# Substitutions in a nanobody against a Roseobacteraceae thioesterase domain-containing protein

Target sequence: MLRDCEPSGIVFLPRYFDMVHTVIENWLDEALDWPMSQIQGSDGLSVPFVNISADFPAPSRLGDRLTWRLAVREMRRSSMWLELTGTTGAETRVEVTGTLVLSEAVALRTRRWPDAITERVKDYLVAPDGKARKIAE

Starting nanobody sequence: QLQLVESGGGLVQAGGSMRLSCAASGSVSGHIMGWHRQAPGKQRELVAAYLQGGTSYDDSVKGRFTISRDNTKNTVYLQMNSLKVEDTAVYYCARVDFGLEDDLPYWGQGTQVTVSS

Predicted complex (target, then binder):
Amino acid sequence: MLRDCEPSGIVFLPRYFDMVHTVIENWLDEALDWPMSQIQGSDGLSVPFVNISADFPAPSRLGDRLTWRLAVREMRRSSMWLELTGTTGAETRVEVTGTLVLSEAVALRTRRWPDAITERVKDYLVAPDGKARKIAE
Amino acid sequence: QLQLVESGGGLVQAGGSMRLSCAASGSVSGHIMGWHRQAPGKQRELVAAYLQGGTSYDDSVKGRFTISRDNTKNTVYLQMNSLKVEDTAVYYCARVDFGLEDDLPYWGQGTQVTVSS
């Protein structure tokens, strides 16, 4: 299947949201010790975005390597507000904000974050103007 | 203060169709929106829910009911097809706001749906 890309080689918007979903899933697994297979499988849960928005201060191209940083700006009972920044060198290429919610996959009922997850998220919980942590390259 | 106003209910014969609307005084995007129902003497139960990228339905309505929304009108819909007498209930629209310790649903006043045989 061909990738979604404009003729100029500039990364198409849906491609960025695919990158963000991949980065989030890897963060849950590697940083929070909570792989998507466990979340969706044995736990019977899902972690969807209830909103997501992106700004593109500079265009990125196919083949550009982005360094991703993540900050959790606020964590609530069943949701977390987070910010992701994709950079090439010192230049910011994409800024993403969004809210994840923890819900039961079957009933779409919200669920409280497990205590272990809340504890591990603390490493990423920073004030709105605080520095996000590198999570991927 | 957020207000949710349901409309579109009424009397319908079994096998018929009906569309409920829920007009919100605030945004419906970025929230879990849902339809619940309460039959006489029963507890309120979730019928359908909508959030970005997904929908969920109670088993009793799967294949018959469809939830949708129009973000530009701040309105949520419930299309109900192949209605059964068992679907008779007051239907409530809900928006879930995410709190620090509790997720608090906002409820509409409800609209009556009566399915006659």

The target was a thioesterase domain-containing protein from Roseobacteraceae, and the binder was a 117-residue nanobody (VHH) with the usual three variable loops, CDR1, CDR2 and CDR3. Residues are numbered sequentially along each chain, not by an antibody scheme.

The site on the target comprised the strand residues V50, N51, M75, S79 and V101, together with the loop residues P48, F49, R76 to S78, V106 to T110 and R112. Nothing was measured in a lab: every structure and every outcome here was computed.

Each variant was made from the best design so far and compared with it. At first this was the starting design, which could not be placed on the target with confidence.

## G99W

Following G99W, predicted binding to the target was reduced. This substitution in the binder's CDR3 exchanged glycine, which has no side chain, for the largest aromatic residue. Neither version had a reliable pose, so contacts could not explain the difference. The starting design was kept.

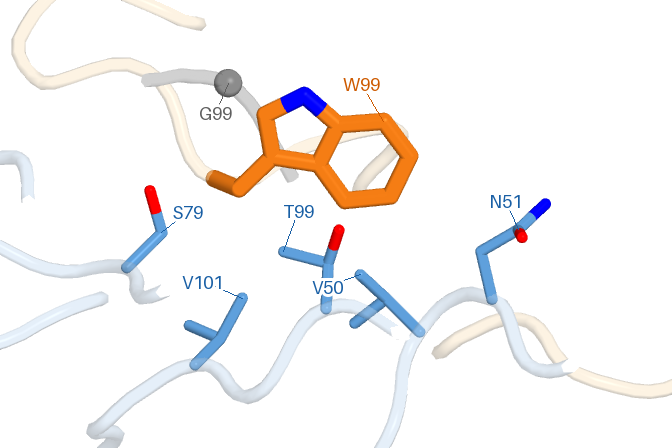
G99W near target V50, N51, S79, T99 and V101, with the old binder laid onto the new pose and the old residue in gray, the new side chain in orange and the target's residues in blue. The close-ups each come from a single predicted structure, whose polar contacts are dashed; the text follows the consensus of the predictions, so the two can differ.

## G99K

By the model's reckoning, the G99K variant was a weaker binder than the starting design. Lysine put a long, flexible, positively charged side chain at the same CDR3 position. The placement on the target was again too uncertain to interpret, and glycine stayed.

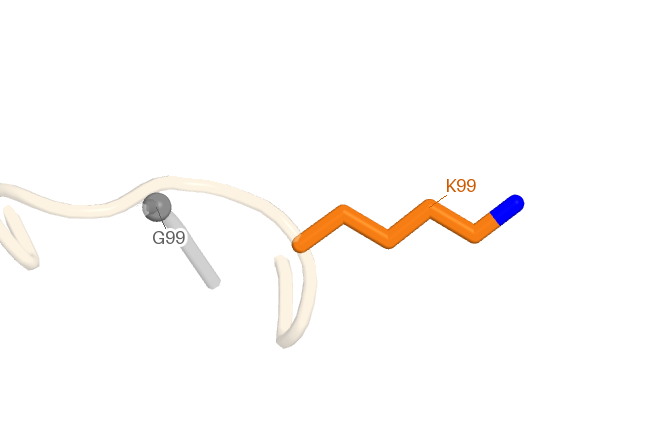
G99K, with the old binder laid onto the new pose and no target residue near enough to be drawn.

## G30F

The computed result for G30F was weaker binding to the target. Phenylalanine added a hydrophobic ring to the binder's CDR1. Such a ring generally helps when it has a surface to lie against, but without a dependable pose before or after, its surroundings were unknown. The substitution was dropped.

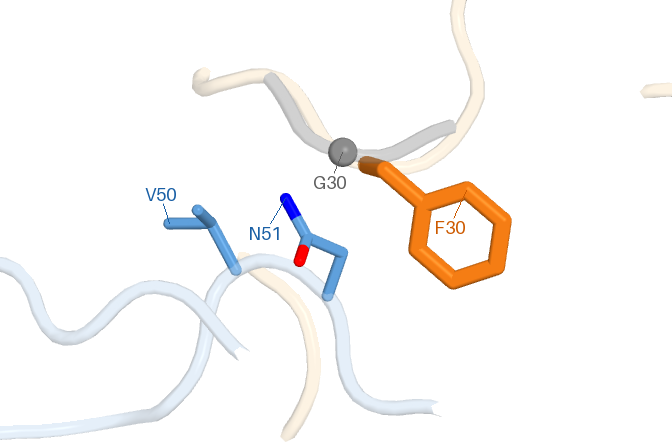
G30F shown with target V50 and N51.

## Q52N

Next came Q52N, and predicted affinity for the target improved. With this CDR2 substitution, the previously uncertain complex took on a confident pose. Binder N52 formed a hydrogen bond to the backbone of target F49 and rested against target V50.

Asparagine carries the same amide as glutamine on a side chain one methylene shorter. The shorter reach probably suited the distance to the target backbone, and left fewer rotatable bonds to immobilize. Q52N was carried forward in the new best design so far.

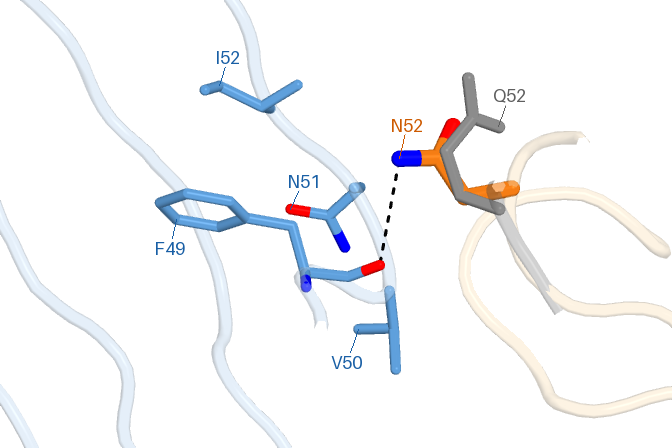
Q52N shown with target F49, V50, N51 and I52.

## G99D

Within the binder, G99D sharply decreased the expected affinity for the target. In the Q52N design, G99 of CDR3 shared a backbone-to-backbone hydrogen bond with target R77. With aspartate there, the binder could no longer be placed reliably.

An acidic residue near target R76 and R77 might have looked attractive. Yet aromatic, basic and acidic replacements had all fared worse than glycine, which suggested that the loop needed its small size or its backbone freedom. G99 was retained.

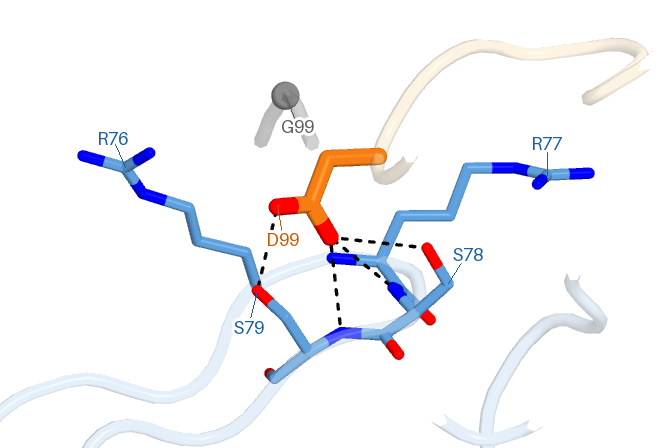
G99D shown with target R76, R77, S78 and S79.

## L51Y

What L51Y did was greatly reduce predicted binding. Binder L51, in CDR2, had nestled against target P48, V50 and L108, a nonpolar patch well matched to leucine. The tyrosine variant had no trustworthy pose. Its longer, rigid side chain may have been too bulky for that space, and leucine was kept.

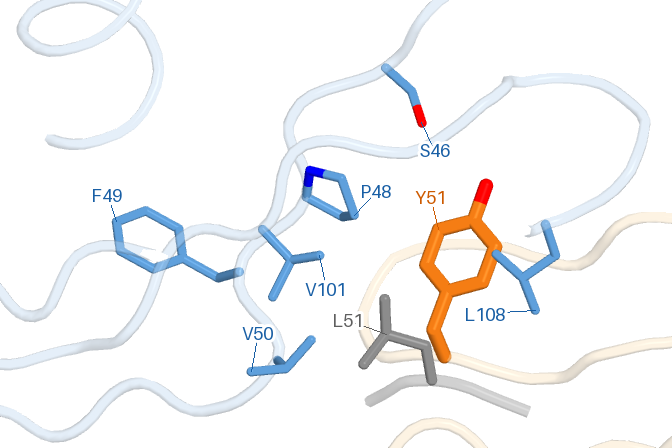
L51Y shown with target S46, P48, F49, V50, V101 and L108.

## S56E

After S56E, modelled binding to the target was reduced. Binder S56, in CDR2, had hydrogen-bonded to the backbone of target V106 and lain against target L108. Glutamate made packing contacts with both residues, but the hydrogen bond was gone.

A serine hydroxyl can donate a hydrogen bond at short range, whereas a charged carboxylate can only accept one. Bringing that charge next to nonpolar side chains was probably costly too. The Q52N design remained the best so far.

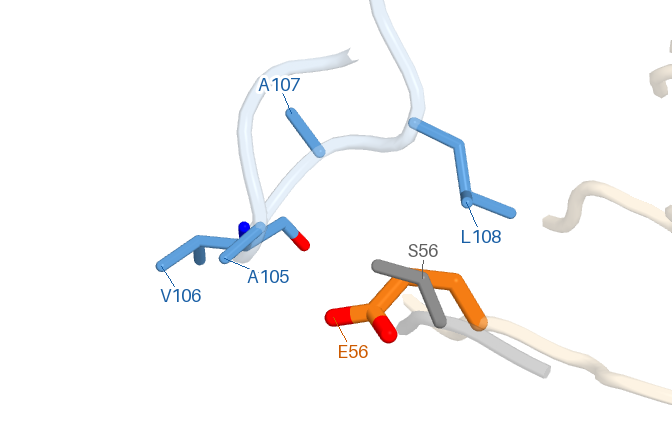
S56E shown with target A105, V106, A107 and L108.

## L51W

The model judged the L51W variant a much weaker binder than the best design so far. Leucine's fit against target P48, V50 and L108 gave way to an uncertain pose. Tryptophan is strongly hydrophobic, so nonpolar character alone seemed insufficient at this CDR2 position. Together with L51Y, the result pointed to a limit on size or shape, and binder L51 stayed.

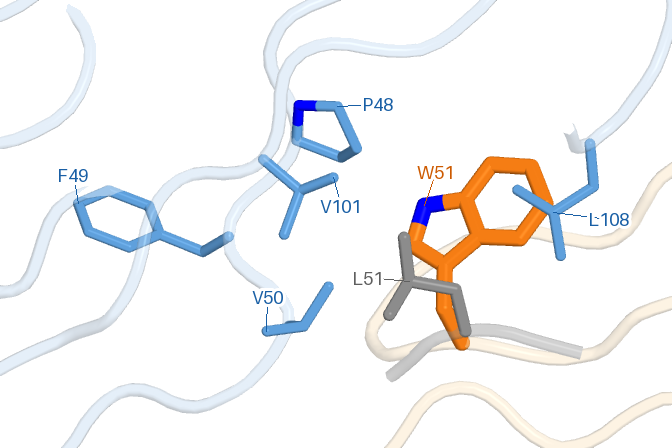
L51W shown with target P48, F49, V50, V101 and L108.

## S56Y

For S56Y, the computation gave far weaker binding to the target. Serine in CDR2 had engaged the backbone of target V106 and touched target L108, while the tyrosine variant could not be positioned with confidence. Tyrosine also has a hydroxyl, but holds it much farther out, beyond a ring. Since glutamate had also lost ground, a small polar residue appeared to fit best, and serine was kept.

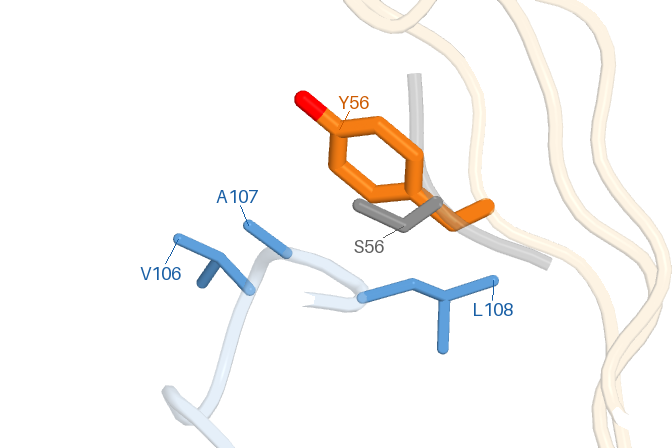
S56Y shown with target V106, A107 and L108.

## G30N

Next came G30N, and computed affinity for the target improved. Glycine at this CDR1 position had only grazed target V50 and N51. Asparagine lay against target N51 and formed a hydrogen bond with it.

An amide can both donate and accept hydrogen bonds, so it plausibly complemented this polar spot. The phenylalanine tried earlier offered no such group, although that test was made without Q52N. G30N was carried forward, so the best design so far held G30N and Q52N.

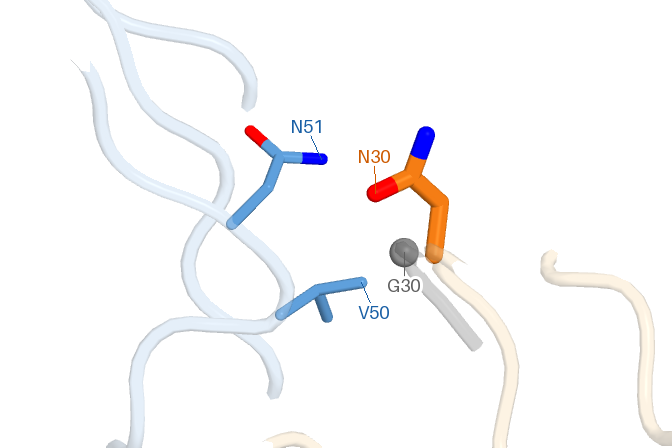
G30N shown with target V50 and N51.

## D103L

In the binder's CDR3, D103L greatly decreased predicted affinity. Aspartate had formed a salt bridge with target R77 and hydrogen bonds with target S78 and T110. The leucine variant lacked a reliable pose.

Leucine branches much as aspartate does, but its side chain has neither charge nor hydrogen-bonding groups. Loss of the polar network was therefore the likely cause, and binder D103 was retained.

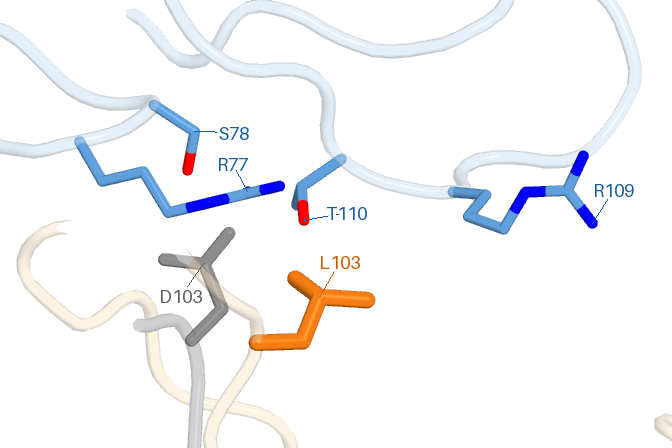
D103L laid onto the earlier design's pose, with target R77, S78, R109 and T110.

## A49I

The effect of A49I was a large drop in modelled binding. Binder A49, in CDR2, had set its methyl group against target L108. With isoleucine, the arrangement of the complex became uncertain. Enlarging a hydrophobic residue pays only where there is room, and this side chain, which branches close to the backbone, may have crowded the target or the binder's own fold. Alanine stayed.

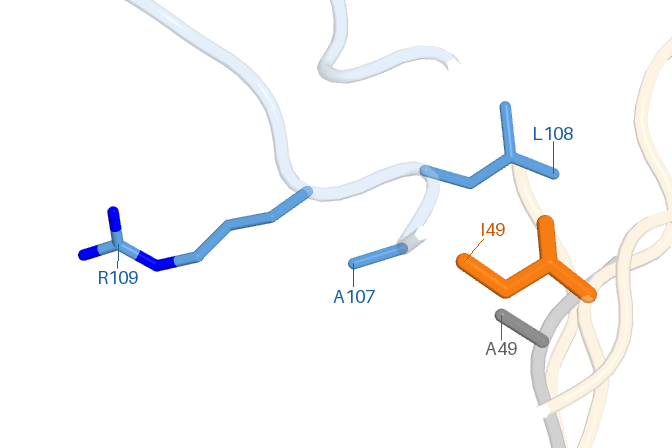
A49I shown with target A107, L108 and R109.

## F98S

Following F98S, predicted binding to the target was greatly reduced. Binder F98, in CDR3, had sat among target V50, S79, V101 and T110 while its backbone hydrogen-bonded to target R76. No dependable pose was found with serine.

Serine could in principle have kept the backbone bond, but it could not fill the volume of the ring. The phenylalanine side chain thus appeared to be an anchor, and it was kept.

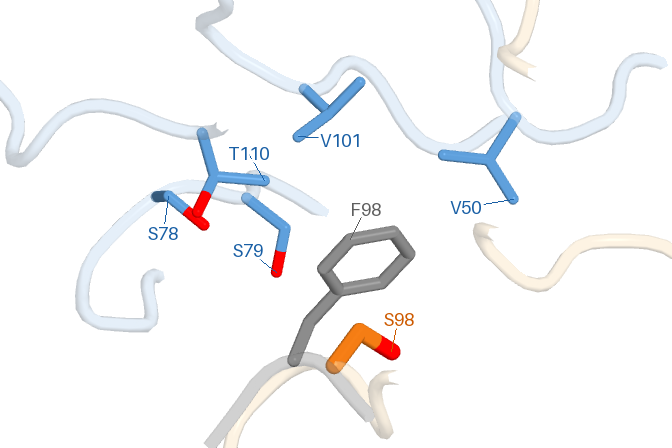
F98S laid onto the earlier design's pose, with target V50, S78, S79, V101 and T110.

## E101D

According to the model, the E101D variant was a weaker binder than the best design so far. Binder E101, in CDR3, had met target R112 through a salt bridge and a backbone hydrogen bond. Aspartate made neither and merely brushed target R77.

The charge was unchanged, so the loss of one methylene probably left the carboxylate short of its partner or shifted the loop. The substitution was not carried forward.

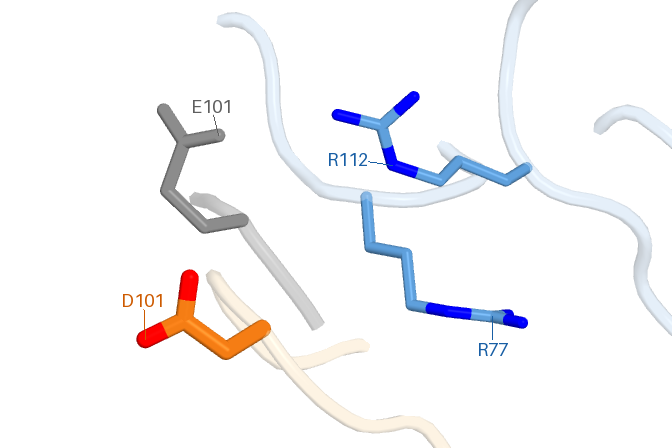
E101D shown with target R77 and R112.

## A49M

Within the binder's CDR2, A49M strongly decreased expected affinity for the target. Alanine's contact with target L108 was again replaced by a pose too uncertain to read. Methionine is unbranched and flexible, yet like isoleucine it fared far worse than alanine. Size therefore seemed a better explanation than branching, and binder A49 remained.

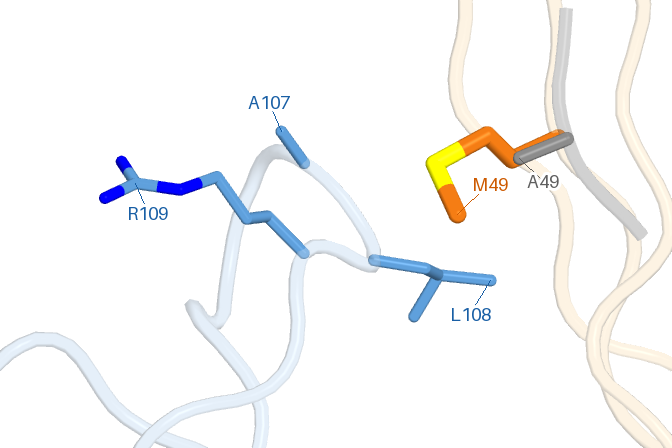
A49M shown with target A107, L108 and R109.

## H31Y and G54L

H31Y and G54L came together, and predicted affinity for the target improved greatly. In CDR1, binder Y31 only skimmed target V50, just as histidine had. In CDR2, binder G54 had made a glancing contact with target L108, whereas L54 settled against target P48, whose nonpolar ring is a natural partner for leucine.

Other contacts shifted as well. Binder I32 gained packing against target L108, while binder S56 lost its own packing there and its hydrogen bond to the backbone of target V106. Added hydrophobic contact may have driven the gain, but neither substitution was tested alone, so the credit could not be divided. Both were carried forward.

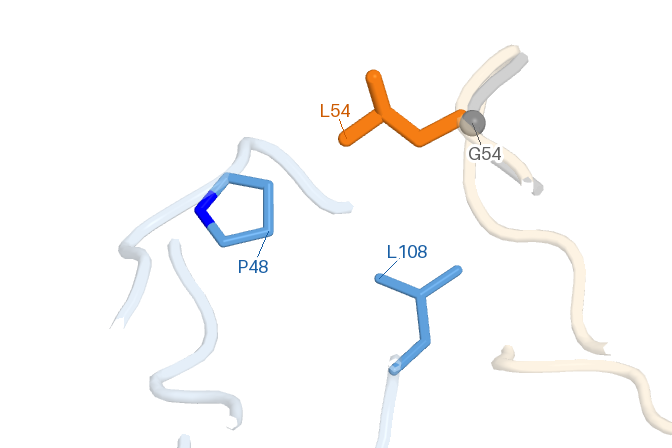
G54L shown with target P48 and L108.

## The design with G30N, H31Y, Q52N and G54L

Sequence of the best design overall: QLQLVESGGGLVQAGGSMRLSCAASGSVSNYIMGWHRQAPGKQRELVAAYLNGLTSYDDSVKGRFTISRDNTKNTVYLQMNSLKVEDTAVYYCARVDFGLEDDLPYWGQGTQVTVSS

This design was predicted to bind far better than the start, and its interface was modelled with confidence. Binder S56 now lay against target A107 and hydrogen-bonded to the backbone of target L108. Binder L46, in the framework, contacted target R109. In CDR3, L100 leaned on target R76 and shared a backbone hydrogen bond with target R77. Binder E101 kept its backbone hydrogen bond to target R112, although the earlier salt bridge was not seen.

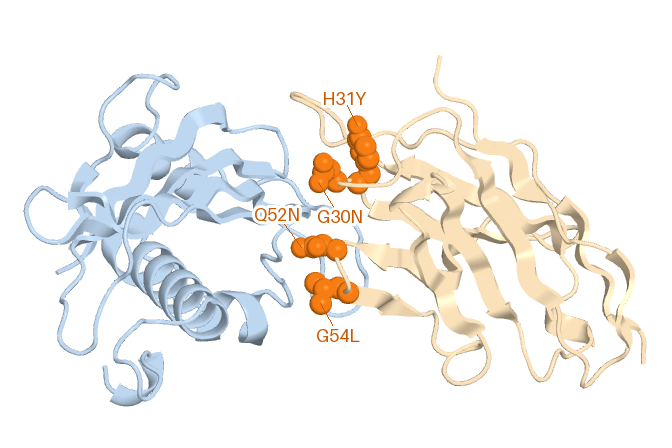
The whole final complex, with the target in pale blue, the binder in pale orange and the side chains that differ from the start as orange spheres.

## What the predictions favored

The predictions favored closely fitted nonpolar side chains over target P48, V50, V101 and L108. On the binder, that meant phenylalanine at 98, leucine at 51 and a small alanine at 49. Leucine at 54 and tyrosine at 31 were favored as a pair.

Around this core, they favored polar binder residues of suitable length: asparagine at 52 for the backbone of target F49, asparagine at 30 for target N51, and serine at 56 beside the target loop from V106 to L108. In CDR3, they preferred aspartate at 103 for target R77, S78 and T110, glutamate at 101 near target R112, and glycine at 99 against the backbone of target R77.

The binder changes to avoid were adding a side chain at 99, adding bulk at 49 or 56, placing an aromatic ring at 30 or 51, removing the ring at 98, shortening the acid at 101 and making 103 nonpolar.